# Editing a minibinder against a STAS domain protein

The site posed a problem of mixed chemistry: its helices presented leucine and valine side chains that favor burial, close to hydroxyl groups and charges of both signs that need water or a polar partner. The target was a STAS domain-containing protein from an uncultured Jatrophihabitans species, and the binder was an 80-residue minibinder. All structures and outcomes described here were computed, and none was measured.

Target sequence: MDLDIIEDADVDDRAVLLISGSVDLDSRDKLLAAGRESLGRDDVDGLILDLAGVSFVDSTGIGAFVELSRDAEDRDATFSIRNPSPRVQRLVELVGLADAWTASTDS

Starting binder: PSLSFSEEELKSEIREIVKENPGEFKVSPDSSEKEKAKVLDKLLEKLRKSKLPKPLKSAAAQFLIYFFSGNLFKFYFIIN

Folding the sequences together gives this model.
Amino acid sequence: MDLDIIEDADVDDRAVLLISGSVDLDSRDKLLAAGRESLGRDDVDGLILDLAGVSFVDSTGIGAFVELSRDAEDRDATFSIRNPSPRVQRLVELVGLADAWTASTDS
Amino acid sequence: PSLSFSEEELKSEIREIVKENPGEFKVSPDSSEKEKAKVLDKLLEKLRKSKLPKPLKSAAAQFLIYFFSGNLFKFYFIIN
Repeated sequence: MDLDIIEDADVDDRAVLLISGSVDLDSRDKLLAAGRESLGRDDVDGLILDLAGVSFVDSTGIGAFVELSRDAEDRDATFSIRNPSPRVQRLVELVGLADAWTASTDS
Repeated sequence: PSLSFSEEELKSEIREIVKENPGEFKVSPDSSEKEKAKVLDKLLEKLRKSKLPKPLKSAAAQFLIYFFSGNLFKFYFIIN
């Protein structure tokens, strides 16, 4: 139910947000606000969402990832995810964005 | 040149899935956001399991998520 977001050390000039809890309709605005704040930093070239702590995600949560990826693109920044659950992986593969969103975390 | 799918082609494919599964995607303009989100989840799962070519599936899935994220009332008009 609750979503917690912790900023971690940057990786290759990309902000890293550690996400835990549920990413759904009730929490998506909190995720969007945090991601947009990170992308607003002058020293940031991208955004990484670490999903290791995510216990639940639905399609509205994926929609929030899509919104953040577009926000990053508008700034010529990257957007990526790491440690996706099987459910997140299935949805990201369905939308055809798995290669784009997970490749950049491997450097 | 690369082929892309028109909005009408994507809507048509989505509506075919809805027609093939009567009663599974009940939503109205008065439905709550959570009810609409559940319908989106069901629809994406049916799309994932469909026999559509992968490029068409991916385009339709992105279109559904985009419409849902942008305006929940527009989502109603896609499936009705």

The starting binder met the target through its second and third helices. Each mutant was made from, and compared with, the best design so far, called the incumbent. Residues belong to the binder unless identified as the target's.

## K to R at position 34, L to V at 40, Q to E at 62, I to E at 65

K34 formed a salt bridge with target D26, L40 rested on target S59, Q62 hydrogen-bonded to the backbone of target V95, and I65 grazed a largely nonpolar patch. Predicted binding was much weaker, and no reliable pose emerged. Placing two carboxylates near nonpolar surface may have been costly, although no edit was tested alone.

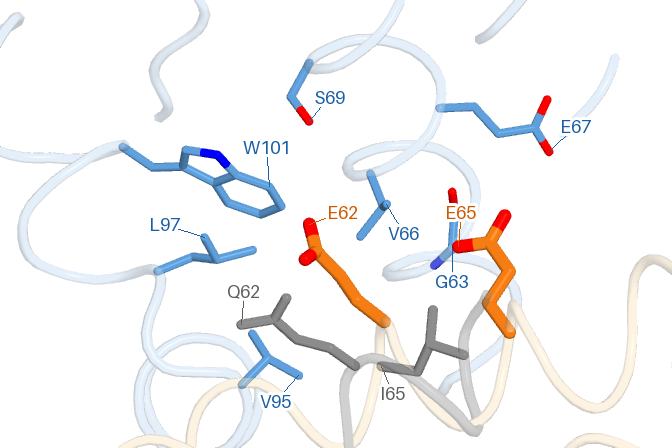
Q to E at position 62 and I to E at 65, overlaid on the earlier pose near target V66 and V95, with old side chains gray, new ones orange and target residues blue. Here and below, any dashes link polar atoms that lie close in one sampled model; the text goes by what most predictions agree on, which may be fewer bonds.

## L to F at position 3

L3 lay in a loop without lasting target contact. The edit was predicted to be harmless but brought no gain, and was not kept. F3 likewise found no steady partner.

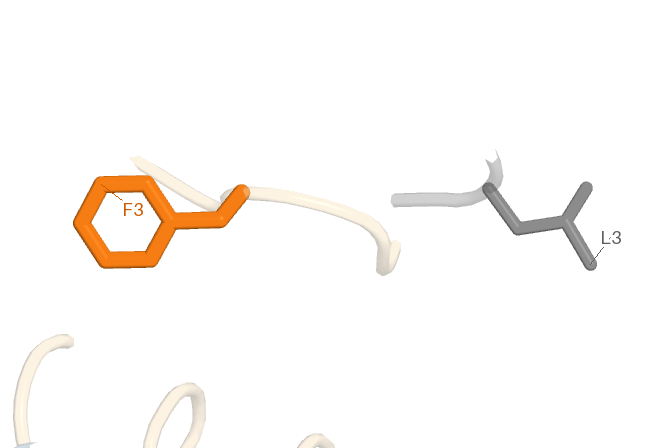
L to F at position 3, with the old binder overlaid on the new pose and no target residue close enough to draw.

## L to S at position 44, S to K at 58, A to V at 61

L44 and A61 both leaned on target L94, whose backbone accepted a hydrogen bond from S58. Predicted affinity fell, and the pose became uncertain. All three edits disturbed partners of the same leucine, possibly stripping cover on one side while crowding another.

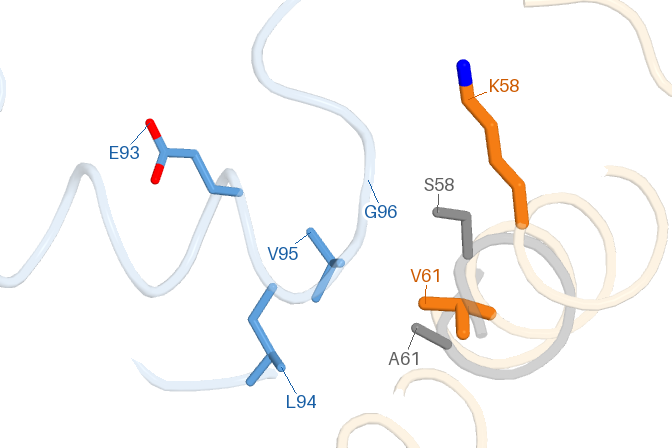
S to K at position 58 and A to V at 61, beside target L94 and V95.

## E to L at position 33, L to T at 44, I to G at 65

E33 lay against target L25 and L44 against target L94, while I65 made only glancing contacts. This mutant was expected to be a weaker binder and had no dependable pose. Threonine and glycine offer less nonpolar surface, and glycine may also have loosened the third helix.

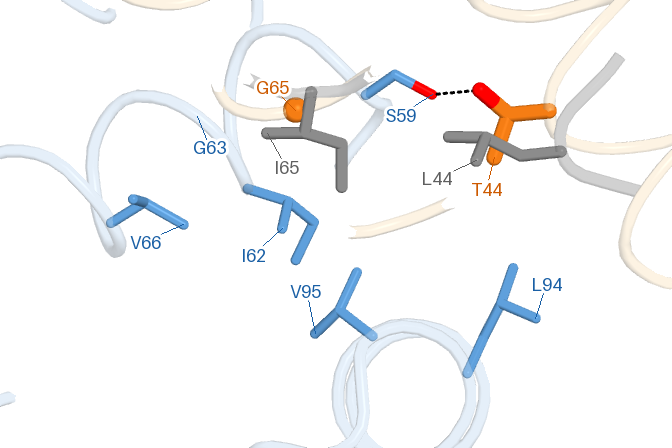
L to T at position 44 and I to G at 65, near target S59, V66 and L94.

## K to L at position 34, A to P at 37, Y to L at 66

K34 paired with target D26, A37 brushed target T60, and Y66 lay against target R70. The modelled interaction got weaker, leaving the binder's placement unresolved. Leucine cannot form the salt bridge and proline interrupts helical hydrogen bonding, so either could have contributed.

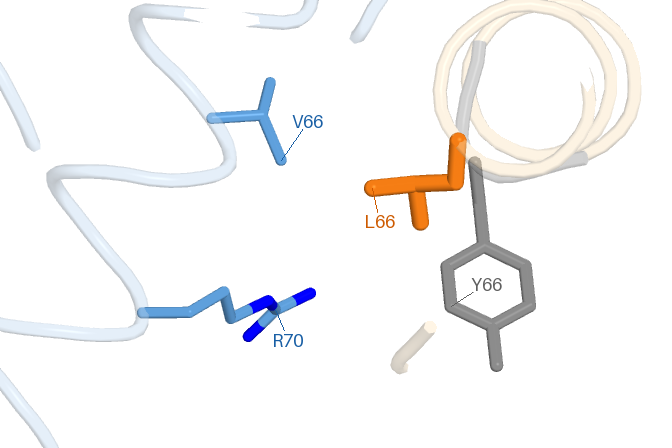
Y to L at position 66, beside target V66 and R70.

## K to F at position 34, A to Y at 37, F to I at 68

K34 supplied the charge facing target D26, while A37 and F68 bordered target T60. Together the edits were predicted to be harmful, with no trustworthy pose. The lost charge or a large ring in alanine's place could explain this.

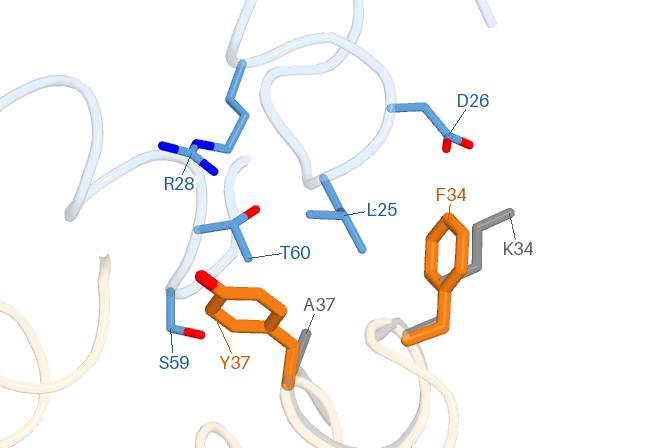
K to F at position 34 and A to Y at 37, near target D26 and T60.

## K to E at position 34, L to F at 44, R to H at 48, A to L at 61

K34 bridged to target D26, and L44, R48 and A61 surrounded target L94. Predicted binding was weaker, and no clear pose was found. E34 would have faced a like charge, a plausible penalty, but the combination left each edit's effect unknown.

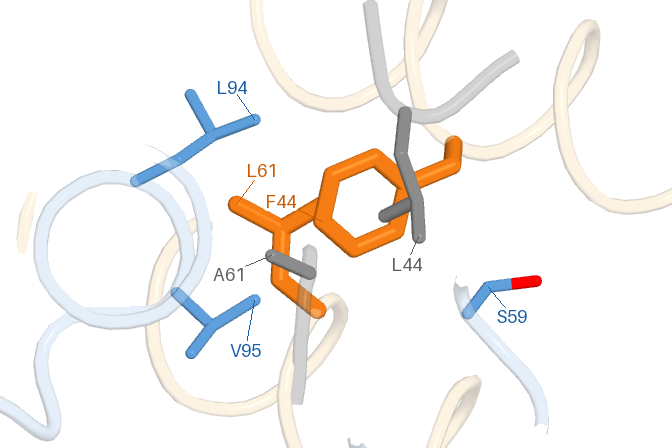
L to F at position 44 and A to L at 61, near target S59, L94 and V95.

## L to G at position 44, A to P at 61, Q to H at 62

These residues covered target L94 and V95, with Q62 also bonding to the valine's backbone. Predicted affinity fell sharply, and the starting design remained the incumbent. No reliable pose resulted, perhaps because glycine and proline destabilized both contacting helices.

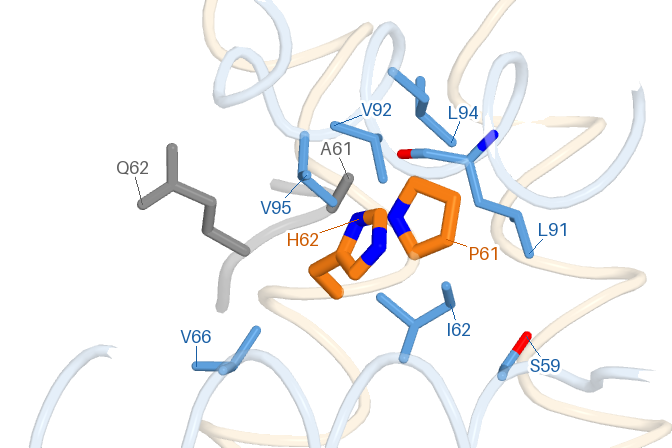
A to P at position 61 and Q to H at 62, overlaid on the earlier pose near target L94 and V95.

## L to V at position 44

L44, in the second helix, pressed against target L94. The modelled interaction got stronger, and this mutant became the incumbent. V44 only skimmed target S59, L91 and L94. D41 gained contact with target D58, while A61 lost contact with target V95. Leucine's shape may have fitted poorly, but the contacts did not clearly explain the gain.

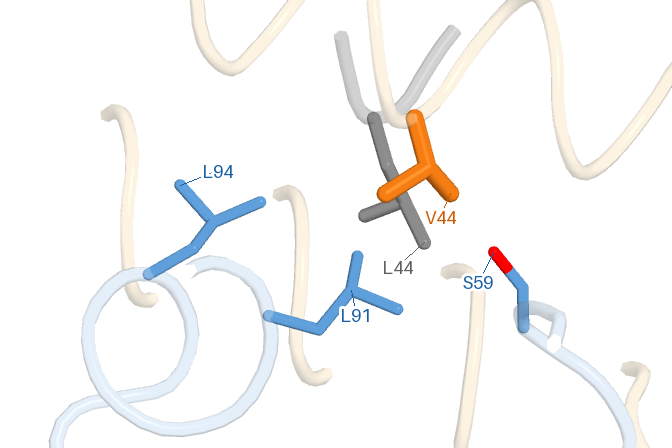
L to V at position 44, near target S59, L91 and L94.

## R to K at position 48

R48 lay against target L94 and R90, despite sharing the latter's charge. The edit was predicted to be harmful and was dropped. K48 still touched the leucine but no longer packed against the arginine, and K57 lost its contact with target L94. Lysine apparently kept the repulsion while giving up favorable packing.

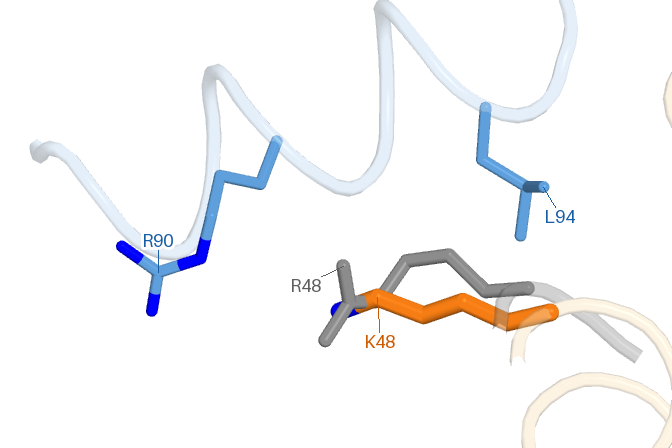
R to K at position 48, beside target R90 and L94.

## K to R at position 34, K to A at 36, V to F at 44, R to E at 48

K34 paired with target D26, K36 had no steady partner, V44 made light contacts, and R48 faced target R90. Predicted affinity rose, and all four edits were carried forward.

R34 preserved the salt bridge. F44 reached target S59, L94 and V95, while E48 replaced repulsion with a salt bridge to target R90 and still touched the leucine. Elsewhere, E33 gained a salt bridge with target R28, and D41 lost one with target R87. Fuller packing and complementary charge probably helped, although this mutant could not separate them.

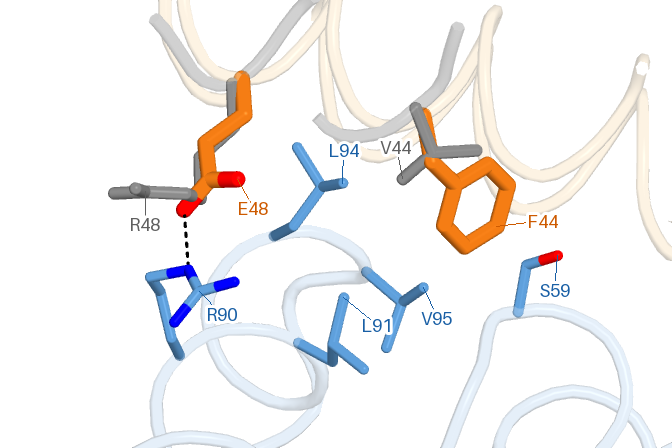
V to F at position 44 and R to E at 48, near target S59, R90, L94 and V95.

## S to A at position 58, I to L at 65, S to F at 69

In the third helix, S58 hydrogen-bonded to the backbone of target L94 and G96, I65 touched target G63 and V66, and S69 hydrogen-bonded to target E67. This mutant was expected to be a stronger binder and replaced the incumbent.

A58 rested on target V95, L65 on target G63, and F69 across target R28, T60 and G63. The serines' hydrogen bonds disappeared, as did E33's salt bridge. Added nonpolar coverage may have outweighed these losses, since exposed hydrogen bonds compete with water.

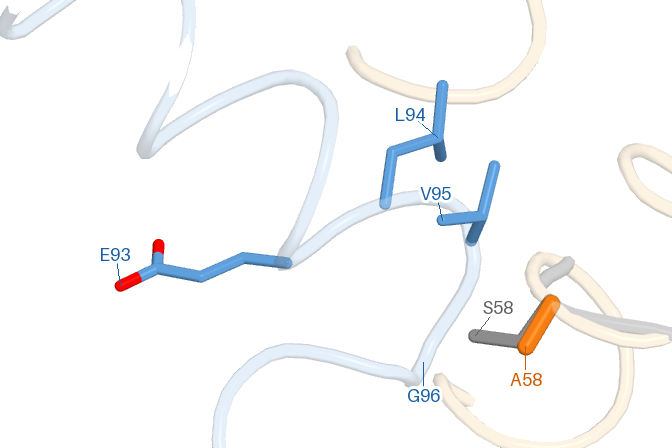
S to A at position 58, beside target L94, V95 and G96.

## L to F at position 3, S to G at 4, L to R at 72, N to Q at 80

L72 sat in the fourth helix and the others in loops, none with a steady target contact. Predicted binding was stronger, so all four edits entered the incumbent. F3 only grazed target R70, the others stayed unengaged, and F69 lost contact with target G63. The contacts did not explain the improvement, and the position 3 edit alone had earlier made no difference.

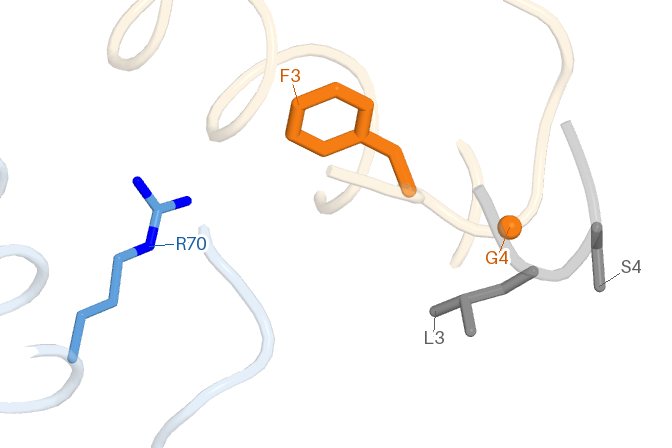
L to F at position 3 and S to G at 4, with the old binder overlaid on the new pose near target R70.

## E to R at position 33, L to I at 47, E to N at 48, A to V at 58

E33 touched target L25, L47 brushed target L94, E48 paired with target R90, and A58 met target V95. The modelled interaction got weaker, and the edits were discarded. R33 and I47 kept similar contacts, and V58 additionally reached target G96. Neutral N48 lost the salt bridge, a likely cost, and K57 slipped off target L94.

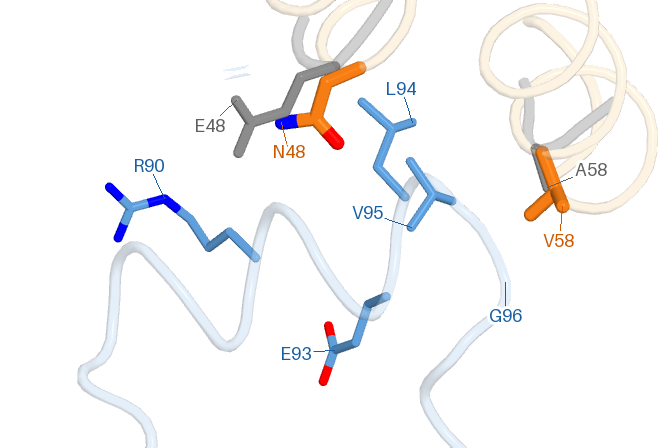
E to N at position 48 and A to V at 58, near target R90, V95 and G96.

## K to V at position 11, E to I at 33, I to L at 79

Of these residues, only E33 had a steady partner, target L25. Predicted affinity was essentially unchanged, and the incumbent stayed. I33 kept that contact, suggesting that it depended on side-chain carbons more than charge.

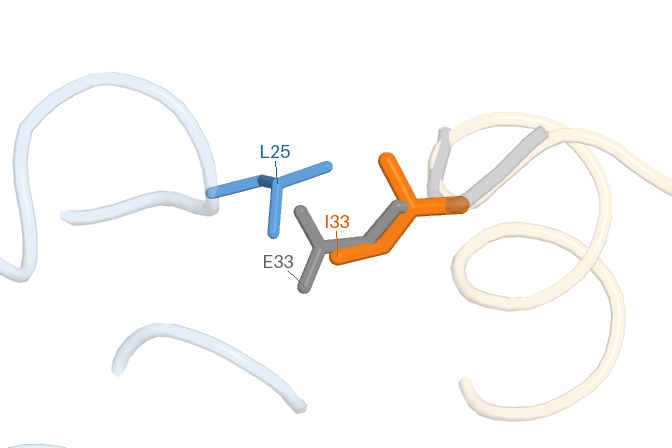
E to I at position 33, beside target L25.

## E to Q at position 33, A to V at 58, A to M at 61, F to Y at 69

E33 lay on target L25, both alanines on target V95, and F69 on target R28 and T60. This mutant was expected to be a much weaker binder and was set aside. V58 reached target G96, M61 reached target L94, and Y69 hydrogen-bonded to the backbone of target T60. However, F44 and K57 both lost contact with target L94. Bulkier replacements for the alanines may have displaced better packing.

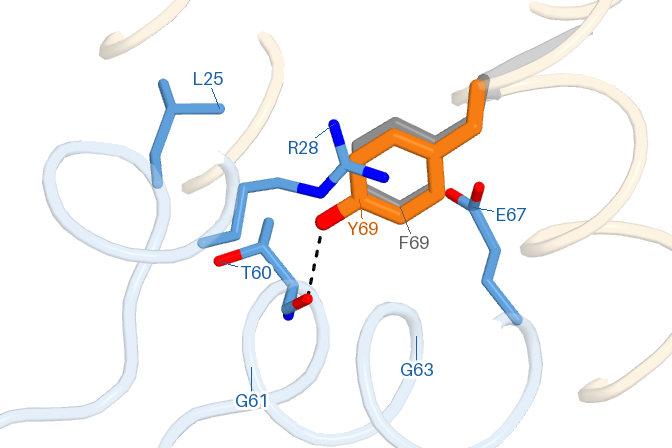
F to Y at position 69, near target R28, T60 and G63.

## F to V at position 44

F44 spanned target S59, L94 and V95. Predicted binding was far weaker, so phenylalanine stayed. Of those partners, V44 kept only the serine, and new contacts from E48 and L65 did not compensate. The ring's reach to the nonpolar pair probably mattered here. Because valine had outperformed leucine in the starting design, shape and surroundings appeared to count alongside size.

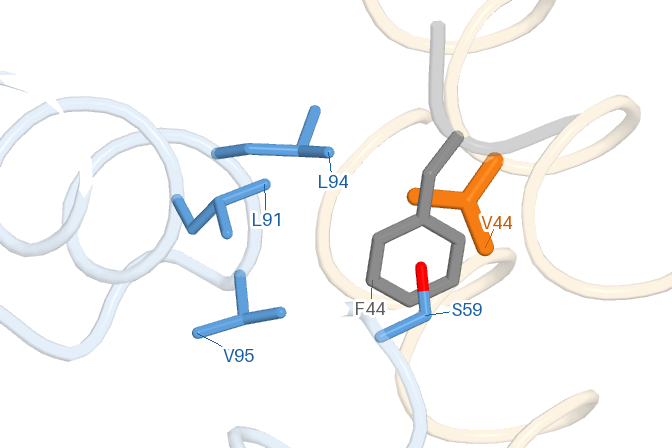
F to V at position 44, near target S59, L91, L94 and V95.

## K to L at position 42

K42 sat in the second helix without a lasting target contact. Predicted affinity held about level, and the edit was not adopted. L42 also remained unengaged, consistent with a position outside the interface.

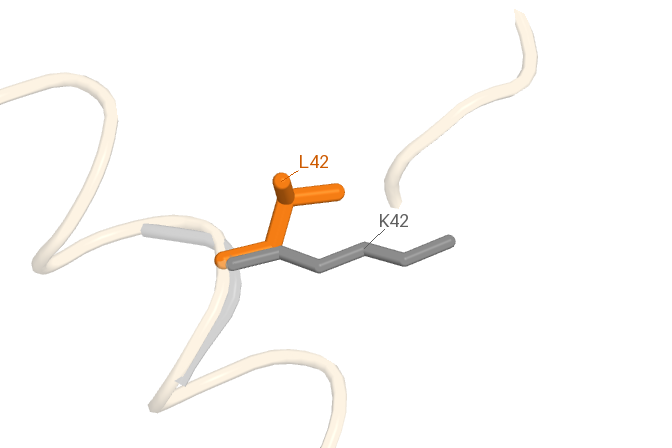
K to L at position 42, with no target residue close enough to draw.

## D to Y at position 41, F to Q at 44, E to Q at 48, Y to M at 66

D41 hydrogen-bonded to the side chain and backbone of target S59, close to the like charge of target D58. F44 covered target L94 and V95, E48 paired with target R90, and Y66 grazed target R70. The combination was predicted to be very harmful and yielded no reliable pose. It probably removed polar anchoring, nonpolar packing and charge pairing at once.

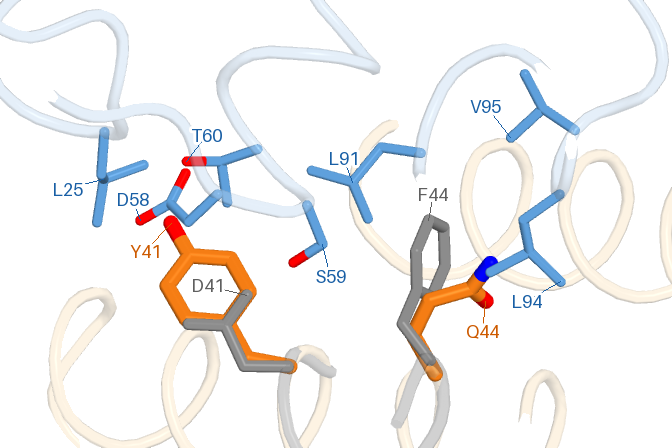
D to Y at position 41 and F to Q at 44, overlaid on the earlier pose near target D58, S59 and L94.

## What the predictions favor at this site

The best design was the incumbent established by the edits at positions 3, 4, 72 and 80. It also carried R34, A36, F44, E48, A58, L65 and F69. Its predicted binding was much stronger than the starting design's, and its interface was modelled with confidence.

Final binder: PSFGFSEEELKSEIREIVKENPGEFKVSPDSSEREAAKVLDKLFEKLEKSKLPKPLKAAAAQFLLYFFFGNRFKFYFIIQ

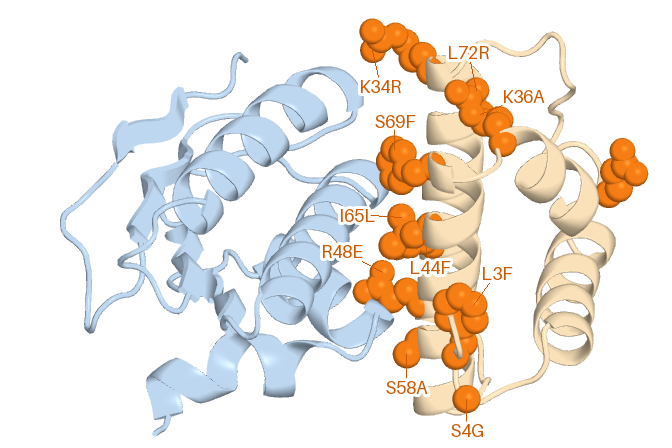
The final complex, with the target pale blue, the binder pale orange and side chains changed from the start shown as orange spheres.

The predictions favored close coverage of target L94 and V95. Phenylalanine at position 44 had the most direct support, and was accompanied by K57, small alanines at 58 and 61, and Q62 bonding to the target backbone. Nonpolar L40, L65 and F69 extended the contact over target S59, G63, T60 and R28.

Around this core, the favored design placed a positive residue at 34 opposite target D26, a negative one at 48 opposite target R90, and the hydrogen-bond acceptor D41 at target S59. These preferences rested mostly on combined edits, while position 33 appeared tolerant.

The predictions argued against shrinking F44, enlarging the alanines at 58 and 61, removing the charge pairs, burying carboxylates, or putting glycine or proline in the contacting helices. Only the first of these was tested in isolation.